Interviewer: The target is a cyclic nucleotide-binding domain-containing protein from Alphaproteobacteria, possibly a single domain of it: MDGLNSTFAWGNASEDLALFRTLSSEQRRKAVRAMVRRDLVRGQMLVAQGEPSDALFIVLHGALAVRKSGDTAVIAELRAGELVGEIGFFANVPRTADVIAIRDTSVLVLTRAAYHELAEHTPEIVEAVLA

The starting minibinder is: NKEKLFESIMEKIENYLESERAKKLIKNIPKKHLKKVIKKLKKKYKNKDYTGEGYFKFLEEFFSLLYLAENGDPEQLQKFIDKIEKI

A model of the two together, with the target as the first chain:
């Protein structure tokens, strides 16, 4: 059921993501083709608080910790299928927290331009992103 | 159908507000103001002929409220709430 999307190298993780459960196979393929994979090693920062919020991320594998800069308390731990960076991205404001890989992690990257283009042609992505 | 999509988006927004993450973000907004703001935003966007721009503007306003609740000073938050409530 995986079809022709560019995430075949990513395995079945994209098919299990809550983000994609409400999308048709065609919509899912379009969404995944609009994204780029980024790999992180343990300890690597995905985003730093205060940076421009120019992309959303979806965790494929691994885990990320969210915390405010200068704070040791972890606000959230994010795992496969979970969305990262949504507040700053949608509000169009700087990143609201640091996000750091707490083990080797892969994410899909959806830039603002790619999101807007997807939403123009596939408005159902708006619903899916909020899953 | 666009009406069904809008209703689904609104259901997901309300579910998001029930999450523990969102509860922490909205603790600085009095509940009566939050309900009123959400109602005004729903009304503003319900009957528009939505393109992607309409949905983005709704999400921008919604997440700006959450951002200001967590990161803005009380004056910035109140000004934003007042702006939405005047719609």
């Amino acid at each position: 059921m995986d079809g022709l999307n560019s995430t075949f190298a990513w395995g079945n993780a994209s098919e299990d993501l809550a983000l994609f459960r409400t999308l048709s196979s065609e919509q899912r393929r379009k969404a995944v083709r609009a994204m780029v994979r980024r790999d992180l090693v343990r300890g690597q920062m995905l985003v730093a608080q205060g940076e421009p919020s120019d992309a959303l991320f979806i965790v494929l594998h691994g885990a990320l910790a969210v915390r405010k800069s200068g704070d040791t308390a972890v606000i959230a731990e994010l795992r496969a299928g979970e969305l990262v960076g949504e507040i700053g991205f949608f509000a169009n404001v700087p990143r609201t927290a640091d996000v750091i890989a707490i083990r080797d992690t892969s994410v899909l990257v959806l830039t603002r331009a790619a999101y807007h283009e997807l939403a123009e042609h596939t408005p159902e992505i708006v619903e899916a992103v909020l899953a | 159908n666009k009406e069904k999509l809008f209703e689904s988006i609104m259901e997901k927004i309300e579910n998001y507000l029930e999450s523990e993450r969102a509860k922490k973000l909205i603790k600085n907004i009095p509940k009566k103001h939050l309900k009123k703001v959400i109602k005004k935003l729903k009304k503003k966007y319900k009957n528009k002929d939505y393109t992607g721009e309409g949905y983005f503007k709704f999400l921008e306003e919604f997440f700006s409220l959450l951002y200001l609740a967590e990161n803005g000073d009380p004056e910035q938050l109140q000004k934003f709430i007042d702006k939405i409530e005047k719609i």

Designer: All the structures here are computed, so every effect on binding is a prediction and not a measurement.

Interviewer: What does L5G do in the binder's first helix?

Designer: It is predicted to be about neutral. L5 rests against the target's P123, E124 and E127, while glycine makes no lasting contact. The binder shifts: S8 loses its hydrogen bond to the target's E127, but K12 and Y55 bond to that residue's backbone, which may compensate. The parent sequence keeps L5.

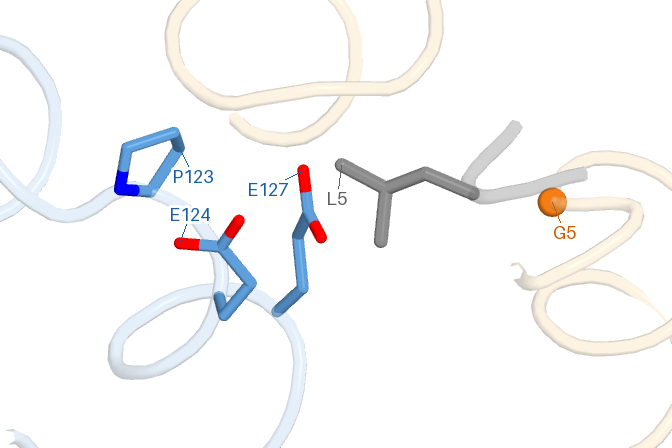
Binder mutation L5G near target P123, E124 and E127, with the old side chain gray, the new one orange and target residues blue. Only one of the repeated predictions is pictured each time, with dashes for its possible hydrogen bonds; the text counts only contacts that most of the models share.

Interviewer: What about Y67R, in helix 4?

Designer: Predicted affinity falls. Y67 lies against V93 and T96 in a target loop, and with arginine the binder has no reliable modeled position. A flexible, charged chain probably covers those side chains less well than a flat ring. Y67 stays.

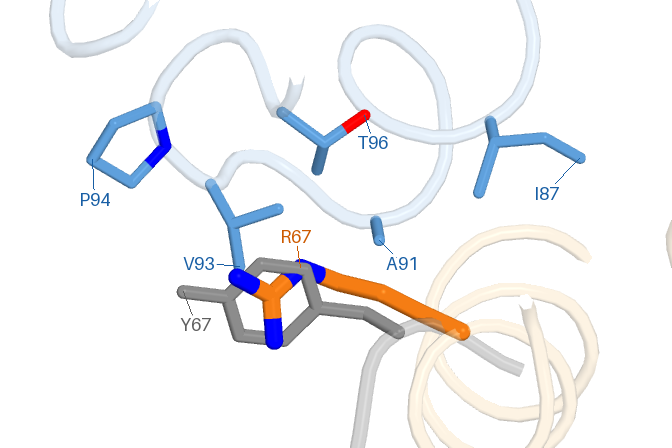
Y67R beside target residues A91, V93, P94 and T96.

Interviewer: And E60L, on the same helix?

Designer: It is predicted to be strongly deleterious. E60 only grazes the target's F90 and A91, yet leucine leaves the placement of the binder uncertain. Such faint contacts don't explain so large a loss. The mutation is dropped.

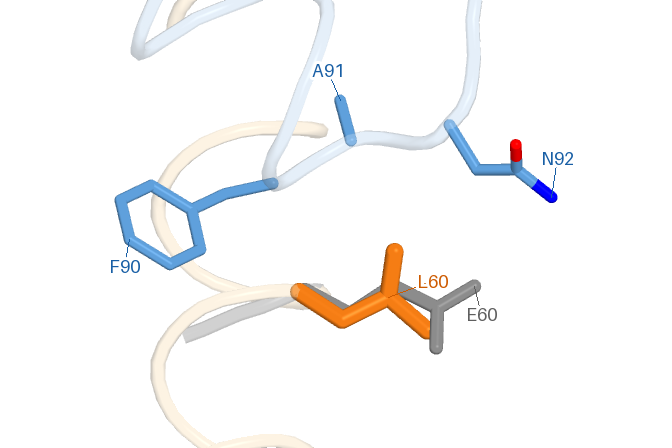
E60L next to target F90, A91 and N92.

Interviewer: Suppose E60D is paired with L25F in helix 2?

Designer: Predicted affinity drops, and no dependable arrangement emerges. L25 touches the target's I87 in the parent sequence. A bulkier ring may fit poorly there, or the shorter acid may not suit position 60, but this variant cannot separate the two. Neither is kept.

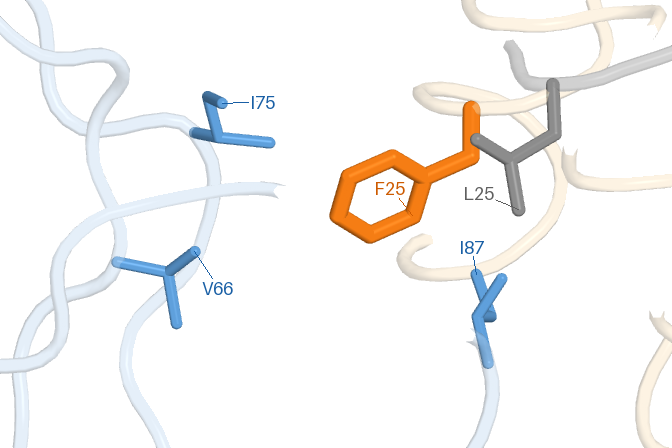
L25F with target V66, I75 and I87.

Interviewer: How does S8R fare in helix 1?

Designer: Predicted affinity rises. S8 hydrogen-bonds to the target's E127, whereas arginine forms a salt bridge with it and still lies against it. Pairing opposite charges plausibly outweighs the loss of binder L25's contact with target I87. R8 enters the parent sequence.

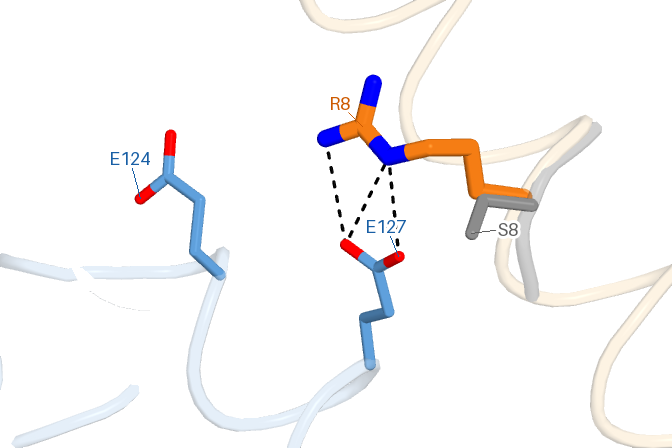
S8R facing target E124 and E127.

Interviewer: What happens with I9V, Y16K and I87D together in the binder?

Designer: The combination is predicted to be deleterious. V9 retains isoleucine's contacts with the target's V126 and E127, and binder position 87 has no stable contact either way. Position 16 changes partners, giving up a hydrogen bond to target E86 for contact with L130 and a bond to its backbone. Binder E70 also loses its salt bridge to target K68. Those losses may matter, though no single mutation can be blamed. All three are discarded.

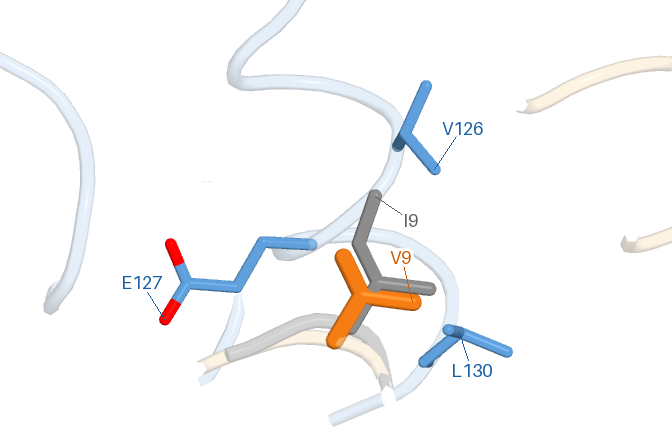
I9V against target V126, E127 and L130.

Interviewer: And the set I13L, E53N and F63M?

Designer: Predicted affinity falls steeply, with no trustworthy docked structure. In the parent sequence, I13 touches the target's L130, E53 brushes E120, and F63 nestles among E86, I87, F90, A91 and L130. Replacing that broadly engaged ring with a flexible methionine is a plausible cause, though not an isolated one. The parent sequence stands.

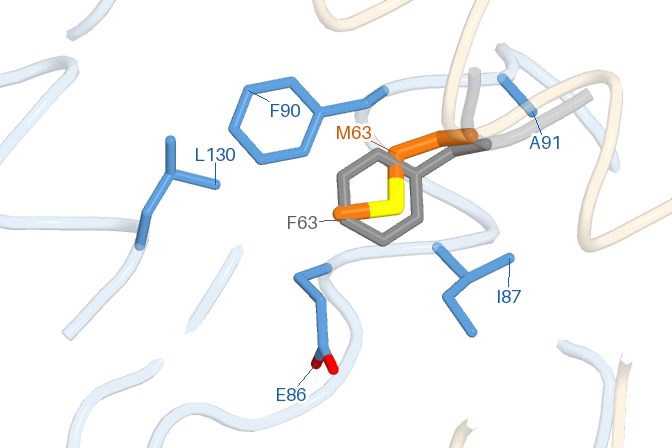
F63M among target E86, I87, F90, A91 and L130.

Interviewer: What do R8K, F63Y and Y67M give?

Designer: A large loss of predicted affinity, and the binder cannot be placed with confidence. The variant shortens the side chain that pairs with target E127, adds a hydroxyl to the ring in a mostly hydrophobic patch, and removes the ring over target V93 and T96. Any of these could contribute, and none carries forward.

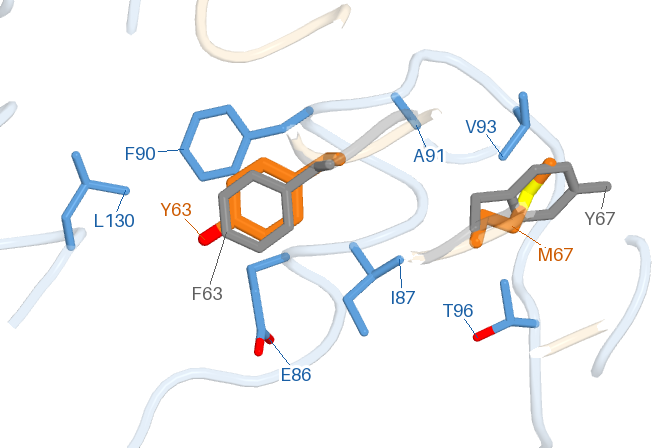
F63Y and Y67M with target I87, F90, V93, T96 and L130.

Interviewer: What if F63Y comes with L59A?

Designer: That pair is predicted to be highly deleterious. Both positions keep their target partners, F90 and L130 among them, but alanine offers much less hydrophobic surface than leucine. Meanwhile, binder K12 and I13 lose touch with target L130, and Y16 loses its bond to target E86. The helix 4 changes seem to loosen helix 1 as well. L59 and F63 remain.

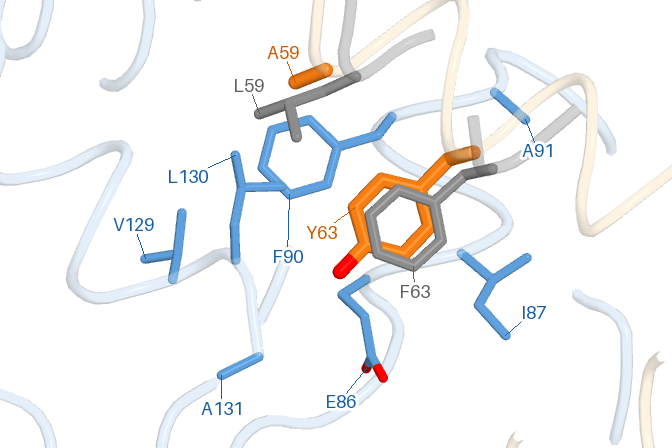
L59A and F63Y near target E86, I87, F90 and L130.

Interviewer: How about I9V with E60H?

Designer: Predicted affinity goes up. V9 again meets the target's V126 and E127. Where E60 simply touches target A91, histidine also hydrogen-bonds to the backbone of F90. Binder F56 trades contact with target A119 for F90. Histidine can donate a hydrogen bond, which leucine and charged aspartate cannot, so it may suit this spot, although the gain belongs to the pair. Both join the parent sequence.

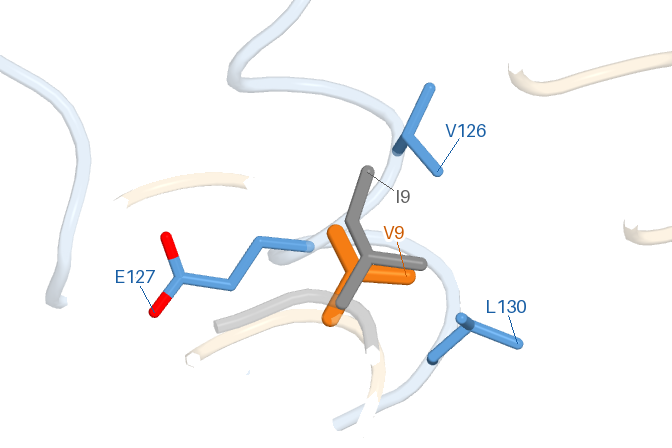
I9V alongside target V126, E127 and L130.

Interviewer: Where do R8N, Y16R and F56W lead?

Designer: To a sharp fall in predicted affinity. N8 hardly reaches the target's E127, so that salt bridge disappears, and binder K12 leaves target L130. Yet R16 forms a salt bridge with target E86, and W56 adds F89 to phenylalanine's contacts with F90, Y115 and H116. The new contacts evidently fail to offset the losses or any strain from the larger ring. The variant is set aside.

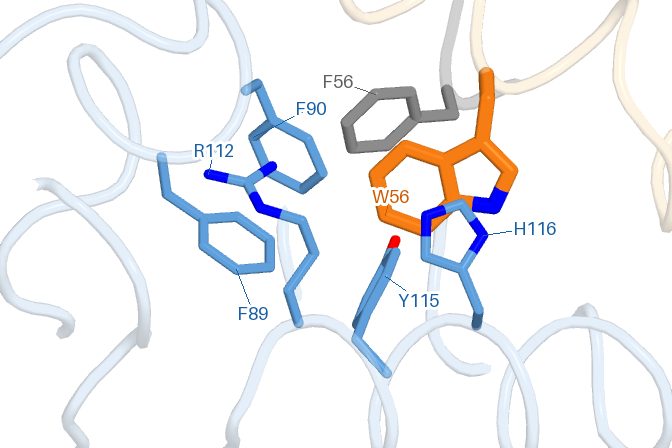
F56W beside target F89, F90, Y115 and H116.

Interviewer: What does F63I do alone?

Designer: It is predicted to be severely deleterious, leaving no credible binding geometry. F63 spans the target's E86, I87, F90 and L130. Isoleucine is hydrophobic too, but shorter and branched near the backbone, so the site appears to need the ring's shape and reach. F63 is retained.

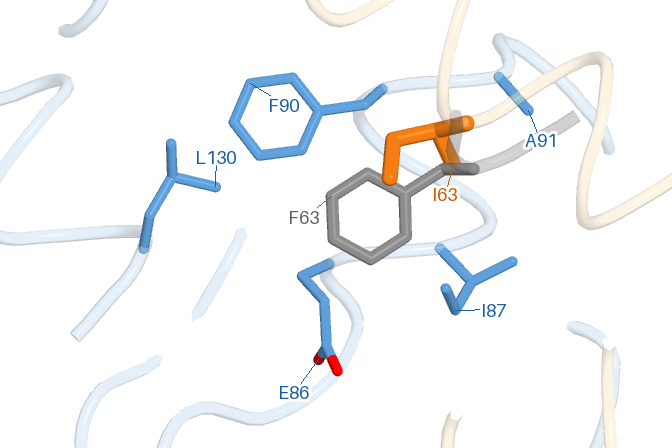
F63I amid target E86, I87, F90 and L130.

Interviewer: And the binder mutations R21K and K86S?

Designer: Together they are predicted to be beneficial. In helix 2, K21 preserves arginine's salt bridge with the target's E86 and adds a hydrogen bond to the backbone of L83, in a strand. The binder's own position 86 makes no consistent contact before or after. The extra bond is the visible explanation, though neither mutation appears alone. The parent sequence takes both.

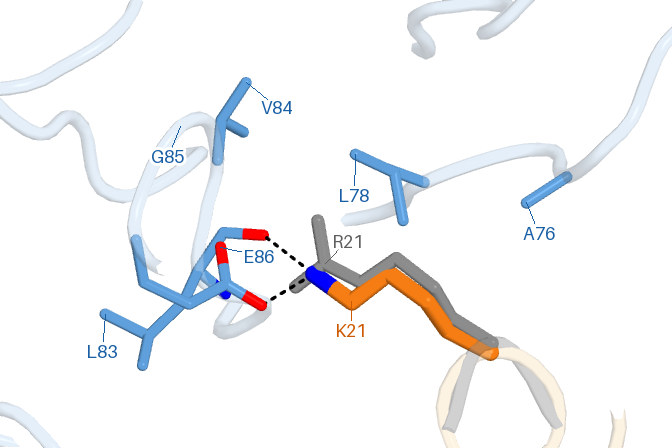
R21K near target L83, V84, G85 and E86.

Interviewer: What comes of F56L, F63Y and E70S?

Designer: Predicted affinity plunges. L56 keeps the target's Y115 and H116 but exchanges F90 for A119, and S70 gives up the salt bridge to K68. Y63 holds its contacts and reaches target L130, while binder K12 and I13 lose that residue and V9 loses target V126. This echoes the loosening seen with L59A and F63Y, making the hydroxyl a suspect without proving it responsible. Nothing is adopted.

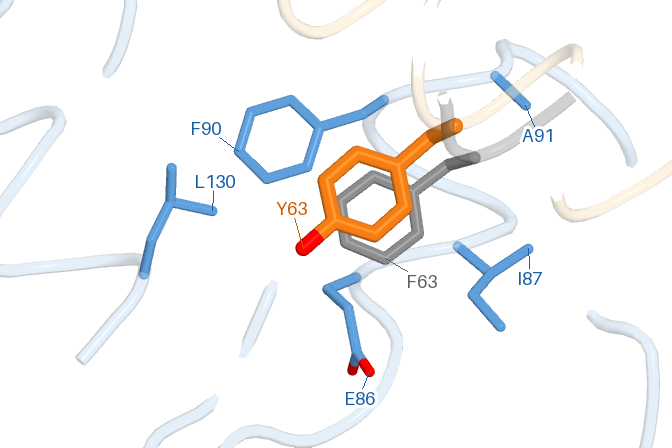
F63Y with target E86, I87, F90 and L130.

Interviewer: How do N15A, G52P and E53D turn out?

Designer: Predicted affinity improves. G52, in helix 4, scarcely meets the target's A119 and E120, whereas proline sits against both. D53 loses a marginal contact with target H116, and position 15 stays off the interface. Proline may add surface and stiffen the backbone, and alanine generally favors helices, but their shares are unknown. All three pass into the parent sequence.

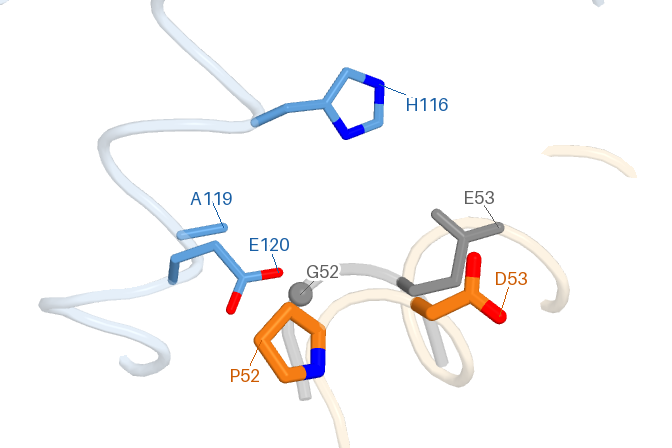
G52P and E53D opposite target H116, A119 and E120.

Interviewer: What about Y16K by itself?

Designer: It is predicted to be deleterious. Y16 lies against the target's E86 and hydrogen-bonds to it, but lysine only skims L130 and A131. Binder K21 also loses its salt bridge to target E86, so tyrosine may help organize that region. A positive charge does not guarantee pairing with a nearby acid. Y16 stays.

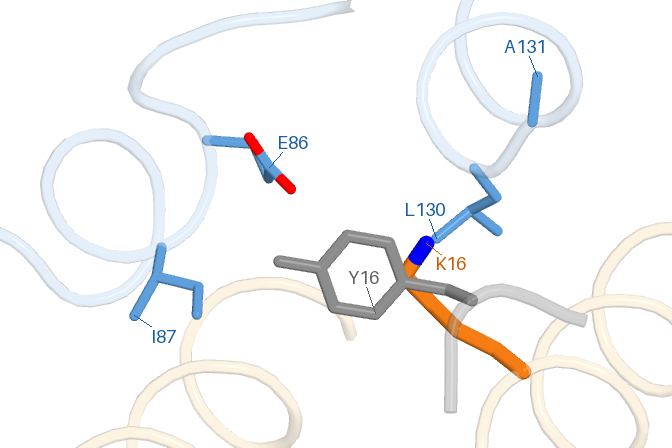
Y16K near target E86, I87, L130 and A131.

Interviewer: And P52L?

Designer: Predicted affinity declines. Leucine touches the same target residues, A119 and E120. Binder H60 gains a bond to the backbone of target A91, but F56 moves from target F90 to A119. Proline's compact, rigid ring may position the helix better, so the parent sequence keeps it.

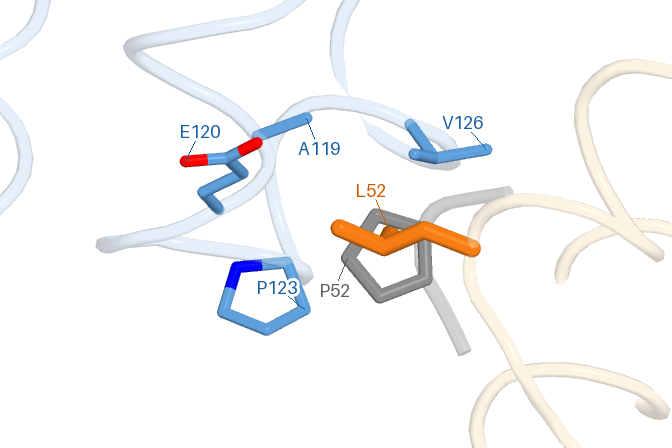
P52L beside target A119, E120, P123 and V126.

Interviewer: What is the effect of F56M with L59V?

Designer: Predicted affinity falls a long way. M56 holds the target's Y115 and H116 but swaps F90 for A119, and V59 keeps F90 but no longer reaches L130. Binder Y55 picks up target P123. Both mutations probably thin the packing at the hydrophobic center, and neither is kept.

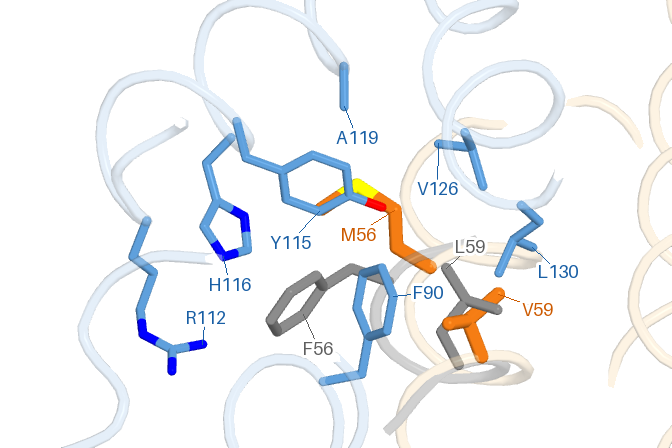
F56M and L59V with target F90, Y115, H116, A119 and L130.

Interviewer: Which design comes out best overall?

Designer: The one carrying S8R, I9V, N15A, R21K, G52P, E53D, E60H and K86S. Its modeled interface is confident, and its predicted affinity is far above that of the start.

Its sequence is: NKEKLFERVMEKIEAYLESEKAKKLIKNIPKKHLKKVIKKLKKKYKNKDYTPDGYFKFLHEFFSLLYLAENGDPEQLQKFIDKIESI

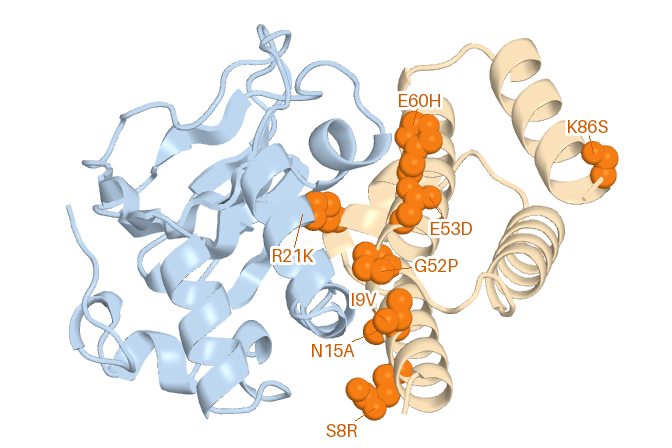
The whole final complex, with the target pale blue, the binder pale orange and side chains that differ from the start as orange spheres.

Interviewer: What does this target want from a binder?

Designer: The predictions favor a closely fitted hydrophobic center on the target's F90 and L130, supplied by binder F56, L59 and F63, with I13 alongside. The case for phenylalanine at 63 is clearest, since the evidence at 56 and 59 comes from combined mutations. Around that center, they favor tyrosine at 67 over target V93 and T96, proline at 52 against A119 and E120, and histidine at 60 bonding to the backbone of F90.

At the edges, they favor arginine at 8 for the target's E127, and tyrosine at 16 with lysine at 21 for its E86. The best design also keeps binder E70 paired with target K68, while binder position 5 appears tolerant.

They argue against shrinking or reshaping the central side chains, against leucine at 52 or 60, and against replacing the tyrosines at 16 and 67 with positive charges. Extra contacts are a poor bargain in these models when they come at the cost of the hold on the target's F90, L130, E86 or E127.